# Shaping a nanobody against an archaeal DUF91 protein

The target is a DUF91 domain-containing protein from Archaea, or possibly one domain of it. The binding site is a largely hydrophobic surface where a helix lies alongside several strands.

Target sequence: MIKAKLIKHDRYVKELVSLIRPNYDSISTHIFLSNNKRVIGEIDIVAEKNGKIDVFEVKCSYRIYKARQQLRKIKKYLDKPINNFFFYCGSANLLHLINI

The binder is a 124-residue nanobody, starting from this sequence: QVQLVESGGGLVQAGGSLTLSCVASGRTSSAIAMGWFRQAPGKEREFVAAIILFLDSTNYADSVKGRFTISRDDAKNTVYLQMNSLKPEETAVYYCAAASSIRFGLYEELVDYWGQGTQVTVSS

Numbering is sequential along each chain, with no antibody scheme. All structures and changes in binding here come from computation, not experiment.

The nanobody's CDR3 loop pairs with the target strand around Leu95, CDR2 reaches the helix near Ile20 and Asn23, and CDR1 touches Phe86 and Leu95. Each candidate mutates the nanobody and is compared with the current lead, initially the starting design.

## CDR3 and the neighboring loops

The first candidate combines Phe54 to Val, Ser101 to Tyr and Ile102 to Trp. Phe54 rests against the target's Tyr24, Phe56, Phe86 and Leu95, Ser101 against Leu94, and Ile102 against Leu95. Predicted affinity is much lower, and no reliable binding pose emerges. The mutations arrive together, so none can be singled out.

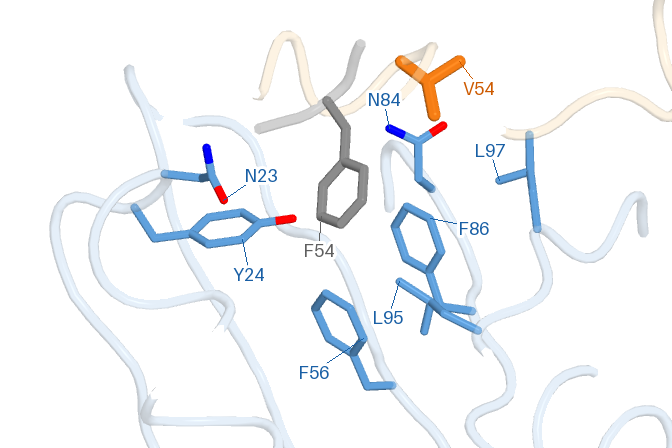
Phe54 to Val near target Tyr24, Phe56, Phe86 and Leu95, with the old side chain gray, the new one orange and target residues blue. Throughout, dashed lines are the polar contacts of just the one model drawn; the discussion ignores those that don't recur across predictions.

Next comes Arg103 to Lys. The arginine lies on the target's Leu94 and hydrogen bonds to the backbone of Ala92. Predicted affinity is higher, making this the current lead. Lysine keeps the positive charge and the Leu94 contact but drops the hydrogen bond, so that bond appears dispensable. The gain itself has no obvious source in the contacts.

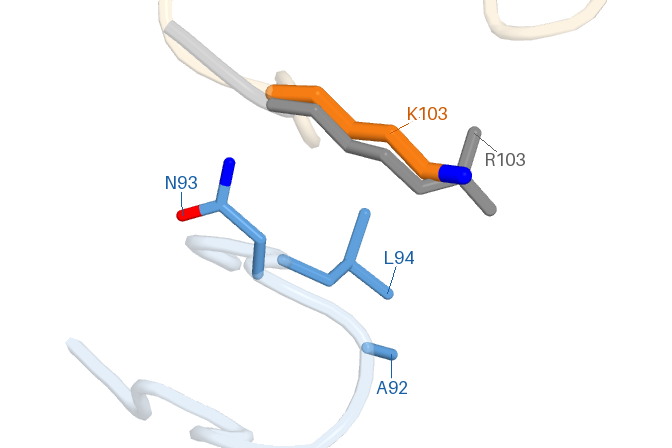
Arg103 to Lys beside target Ala92, Asn93 and Leu94.

Ser101 to Tyr, now alone, replaces a small residue nestled against the target's Leu94 and His96. Predicted affinity falls sharply. Tyrosine touches the same residues, but neighboring Ile102 loses its packing against Leu95, suggesting that the ring crowds the paired strands.

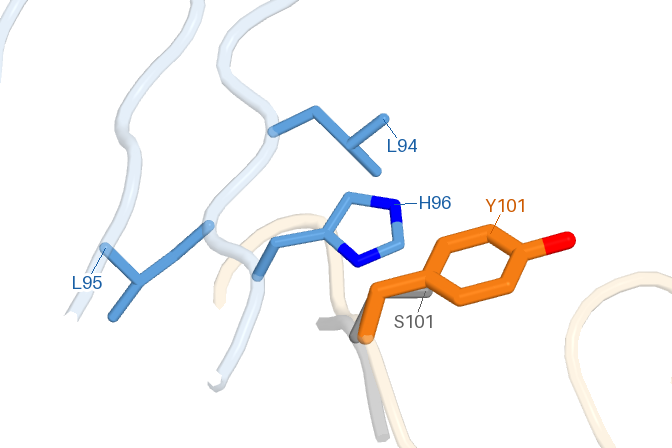
Ser101 to Tyr beside target Leu94, Leu95 and His96.

Another candidate joins Ser30 to Trp, Ser101 to Asn and Phe104 to Ser. Ser30 grazes the target's Leu97, Ser101 meets Leu94 and His96, and Phe104 sits among Leu16, Leu19, Tyr88 and Leu95. The result is far lower predicted affinity, with no dependable pose. Removing a ring from that greasy patch is a plausible cause, though not an isolated one.

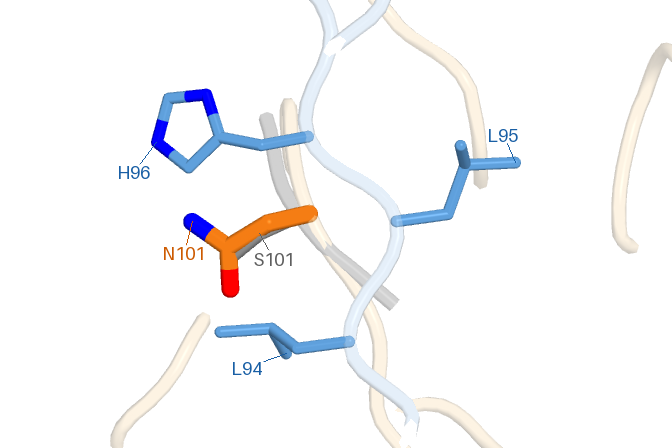
Ser101 to Asn beside target Leu94, Leu95 and His96.

Ser101 to Tyr returns with Ser30 to Leu and Leu55 to Val. The serines sit as before, while Leu55 touches the target's Ile20 and Asn23. Predicted affinity is again much lower, and the pose is uncertain. Given its effect alone, the tyrosine may account for much of this.

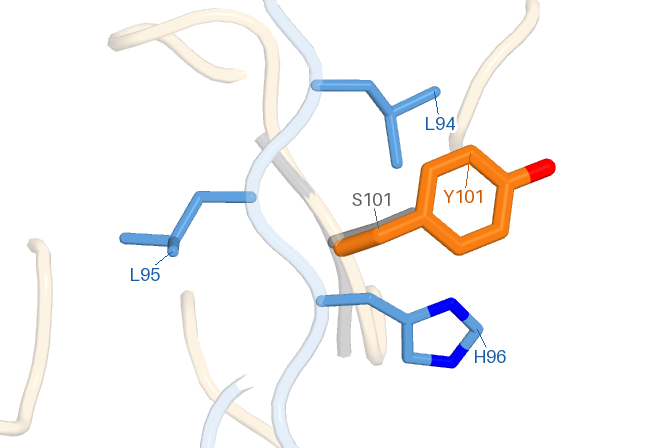
Ser101 to Tyr, from the combined candidate, near target Leu94, Leu95 and His96.

## CDR2 at the helix

Leu55 to Phe, Asp56 to Glu and Ser101 to Gly come together. Leu55 leans on the target's Ile20 and Asn23, Asp56 skims Asn23, and Ser101 contacts Leu94 and His96. Predicted affinity is lower. The new Phe55 meets Asn23, Tyr24 and Leu95, Glu56 brushes Lys49, and Gly101 makes only faint contact. The nanobody's Phe54 shifts from Ile20, Tyr24 and Phe56 toward Asn84 and Leu97, a displacement that may be costly.

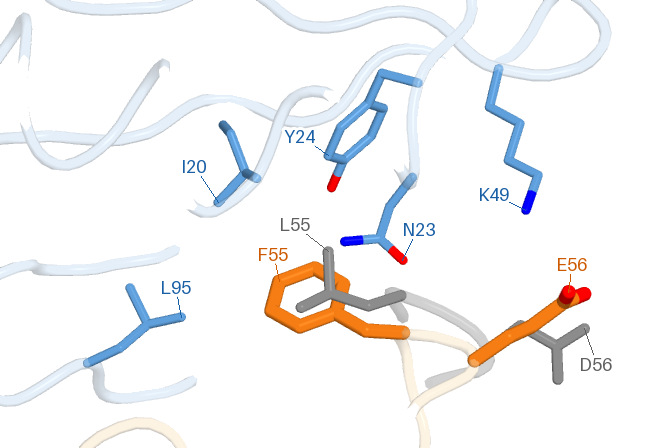
Leu55 to Phe and Asp56 to Glu near target Ile20, Asn23, Tyr24, Lys49 and Leu95.

Phe54 to Leu alters that ring directly. In the current lead it fills a pocket formed by the target's Ile20, Tyr24, Phe56, Phe86 and Leu95. Predicted affinity drops steeply. Leucine makes a backbone hydrogen bond to Asn23 but misses Ile20 and Phe56, and the nanobody's Ile32 and Phe104 both lose Leu95. A flat ring probably fills this aromatic pocket better.

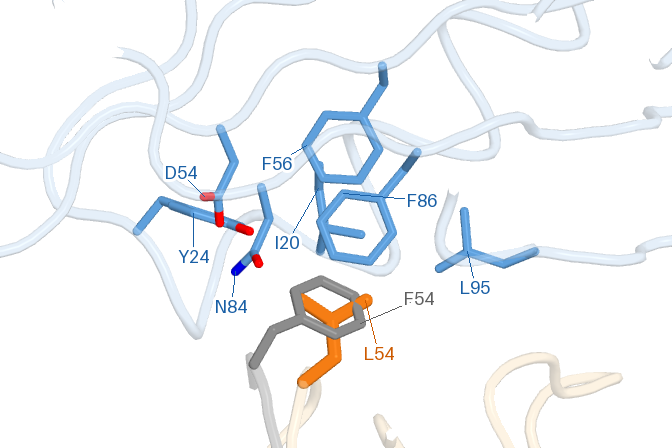
Phe54 to Leu among target Ile20, Tyr24, Phe56, Phe86 and Leu95.

Leu55 to Ala trims the side chain resting on the target's Ile20 and Asn23. Predicted affinity is essentially unchanged, and the current lead stays. Alanine touches only Asn23, and Phe54 loses the target's Phe56. Leucine's bulk seems to contribute little here.

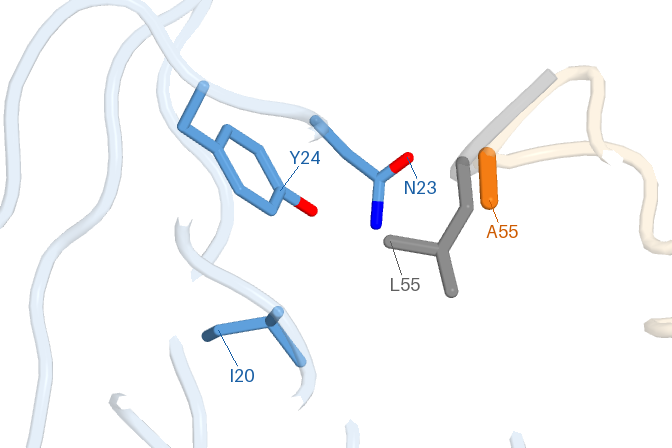
Leu55 to Ala near target Ile20, Asn23 and Tyr24.

Phe54 to Ile puts a branched side chain in the ring's pocket. This gives lower predicted affinity. Isoleucine keeps the target's Phe86 and Leu95 and hydrogen bonds to Asn23 through its backbone, but loses Ile20, Tyr24 and Phe56. It likely underfills the pocket, although the contacts do not explain why it costs less than leucine.

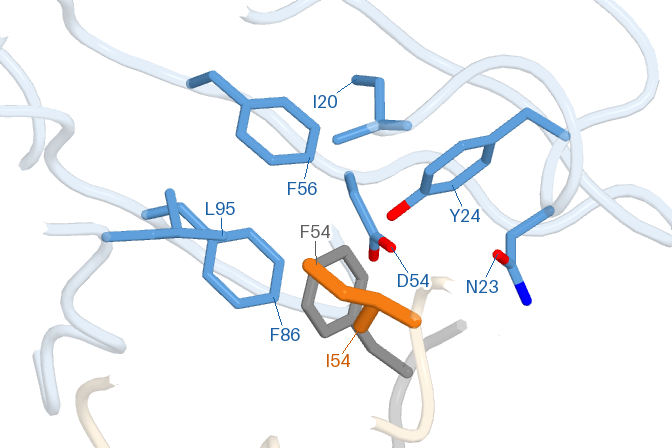
Phe54 to Ile among target Ile20, Asn23, Tyr24, Phe56, Phe86 and Leu95.

Phe54 to Trp offers the same pocket a larger ring. Predicted affinity is lower here too. Tryptophan retains the target's Tyr24, Phe86 and Leu95 but misses Ile20 and Phe56, while the nanobody's Leu55 comes off Ile20. The pocket appears to select for shape as well as aromatic character.

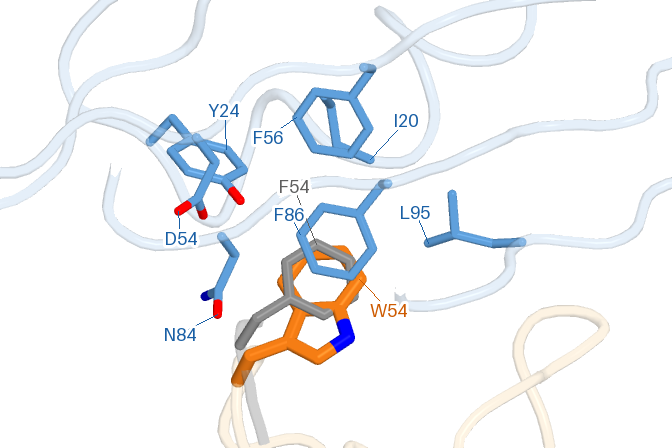
Phe54 to Trp among target Ile20, Tyr24, Phe56, Phe86 and Leu95.

## The helix face and the adjoining strand

The next candidate carries Ser100 to Lys, Phe104 to Val and Leu110 to Met. Ser100 makes backbone hydrogen bonds with the target's His96 and Leu97, Phe104 covers Leu16, Leu19, Tyr88 and Leu95, and Leu110 touches Leu94. Predicted affinity plunges, and the complex has no trustworthy pose. Disturbed strand pairing and a smaller residue at 104 could both contribute.

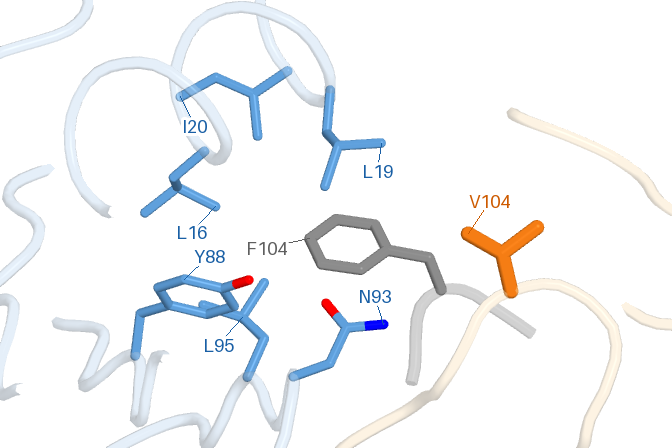
Phe104 to Val, overlaid on the earlier design's pose, near target Leu16, Leu19, Tyr88 and Leu95.

Leu55 to Thr revisits the contact with the target's Ile20 and Asn23. Predicted affinity goes down. Threonine touches only Asn23, and Phe54 loses Ile20 and Phe56. Since alanine is tolerated, the likelier problem is threonine's hydroxyl or its branching near the backbone, rather than its small size.

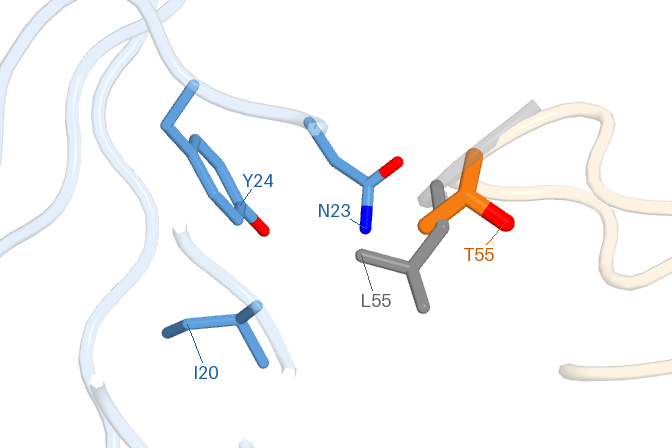
Leu55 to Thr near target Ile20, Asn23 and Tyr24.

Ser29 to Phe, Asp56 to Glu and Phe104 to Trp span the CDR loops. Ser29 and Asp56 lightly touch the target's Leu97 and Asn23, respectively, while Phe104 occupies the patch around Leu16 and Leu19. Predicted affinity rises, and all three mutations pass into the current lead.

Trp104 keeps Leu16, Leu19, Tyr88 and Leu95 and adds a hydrogen bond to Asn93, which its ring NH can offer and phenylalanine cannot. Phe29 has no stable contact, Glu56 only brushes Lys49, and Ile102 loses its packing on Leu95. Tryptophan is an appealing explanation, but this candidate cannot separate the contributions.

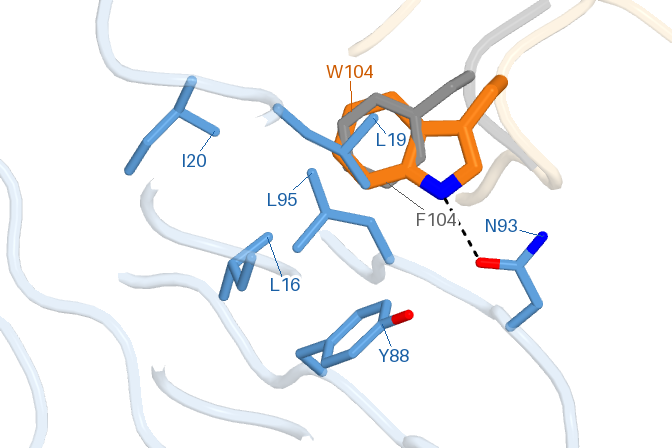
Phe104 to Trp among target Leu16, Leu19, Tyr88, Asn93 and Leu95.

Glu56 to Arg, Trp104 to Leu and Leu110 to Ala follow. They replace a glancing contact with the target's Lys49, the ring bonded to Asn93, and a contact with Leu94. Predicted affinity is far lower, with no convincing pose. Lost hydrophobic surface and a positive charge near Lys49 are both possible reasons.

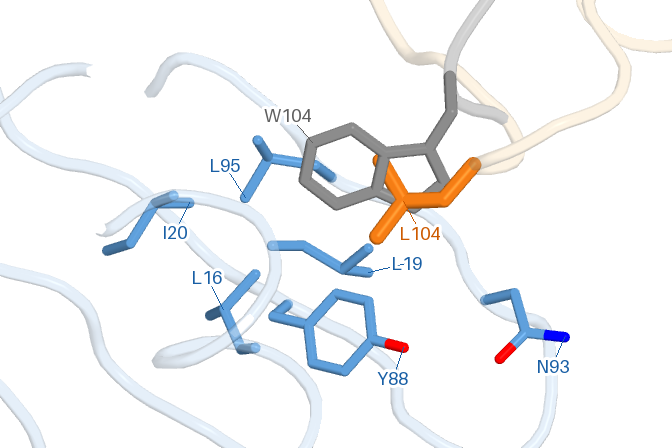
Trp104 to Leu among target Leu16, Leu19, Tyr88, Asn93 and Leu95.

## CDR1 and CDR3 along the strand

Ile32 to Leu reshapes a CDR1 side chain that sits on the target's Phe86 and Leu95. Predicted affinity declines. Leucine keeps both and also reaches His96 and Leu97, while Ile102 regains Leu95 and Ser101 loses Leu94. The extra reach may nudge CDR3 out of its preferred position.

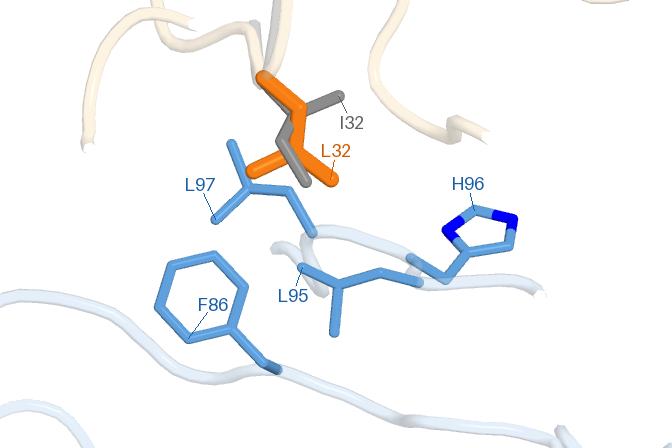
Ile32 to Leu near target Phe86, Leu95, His96 and Leu97.

Ile102 to Leu makes the same swap where the nanobody's backbone hydrogen bonds to that of the target's Leu95. Predicted affinity is much lower. Leucine preserves the bond and even packs against Leu95, so the contacts offer no explanation. Isoleucine's stronger preference for strand geometry may matter.

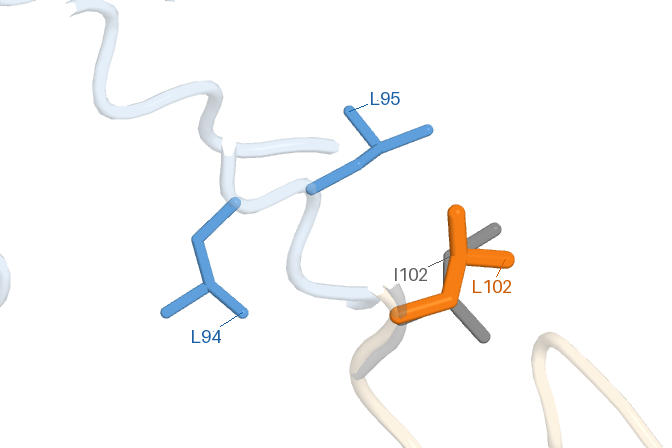
Ile102 to Leu beside target Leu94 and Leu95.

Lys103 to Arg restores the original residue at a position lying on the target's Leu94. Predicted affinity holds about level, so the current lead keeps lysine. Arginine touches Leu94 without recovering the Ala92 hydrogen bond. Lysine's earlier advantage apparently depends on the surrounding sequence.

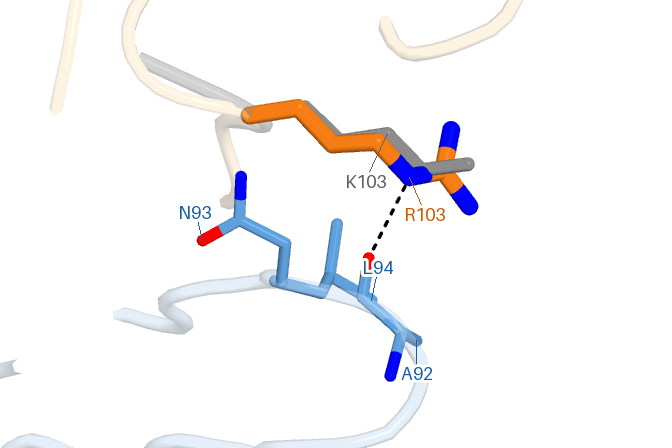
Lys103 to Arg beside target Ala92, Asn93 and Leu94.

Ser30 to Asp, Ile32 to Leu and Trp104 to Phe are combined next. Ser30 grazes the target's Leu97, Ile32 meets Phe86 and Leu95, and Trp104 spans the helix patch and Asn93. A large drop in predicted affinity follows. Asp30 skims Leu97 and Asn99, Leu32 again extends to His96 and Leu97, and Phe104 holds only Leu19 and Leu95. Leu32 is already unfavorable alone, and the smaller ring probably adds to the loss.

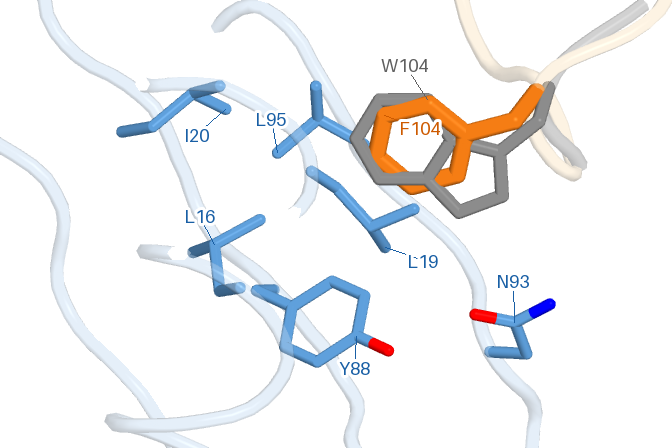
Trp104 to Phe among target Leu16, Leu19, Tyr88, Asn93 and Leu95.

Ile32 to Phe places a ring at the contact with the target's Phe86 and Leu95. Predicted affinity ends up far lower. The ring adds Leu97, but the nanobody's Phe54 loses Phe56 and Trp104 loses Tyr88. Bulk here seems to unsettle both aromatic anchors.

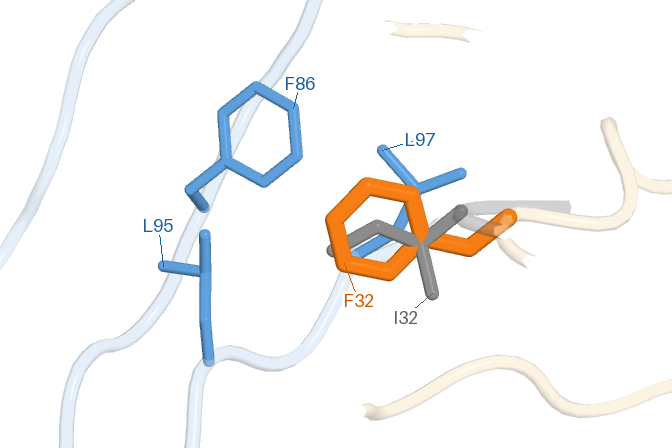
Ile32 to Phe near target Phe86, Leu95 and Leu97.

## What this target wants

The best design carries Ser29 to Phe, Asp56 to Glu, Arg103 to Lys and Phe104 to Trp. Its predicted affinity is far higher than the starting design's, and its interface is modelled with confidence.

Final sequence: QVQLVESGGGLVQAGGSLTLSCVASGRTFSAIAMGWFRQAPGKEREFVAAIILFLESTNYADSVKGRFTISRDDAKNTVYLQMNSLKPEETAVYYCAAASSIKWGLYEELVDYWGQGTQVTVSS

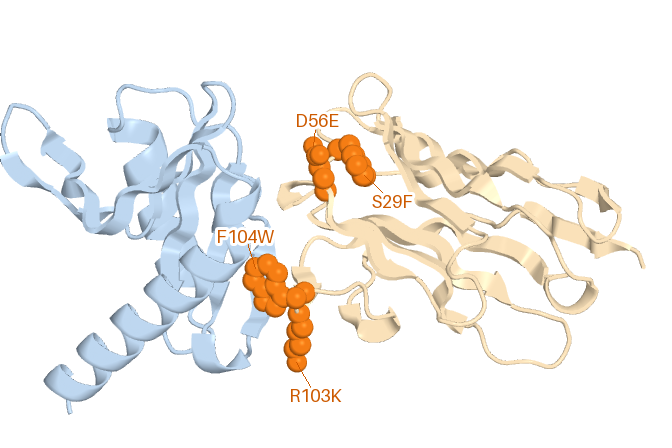
The final complex, with the target pale blue, the nanobody pale orange and side chains that differ from the start as orange spheres.

The predictions favor two aromatic anchors on the nanobody. Position 54 prefers phenylalanine, fitted among the target's Ile20, Tyr24, Phe56, Phe86 and Leu95. Position 104 appears to suit a large ring over Leu16, Leu19, Tyr88 and Leu95, with tryptophan also bonding to Asn93, though it is never changed alone.

Along the target strand, the predictions favor keeping the backbone pairing of Ser100 and Ile102, a small serine at 101, and isoleucine at 32. Lysine or arginine can serve at 103, lying against the target's Leu94 as Leu110 does. Position 55 accepts leucine or alanine.

The changes to avoid are tyrosine at 101, threonine at 55, leucine at 102, leucine or phenylalanine at 32, and probably any shrinking of the anchors. On this surface, preserving the existing fit is predicted to matter more than adding contacts.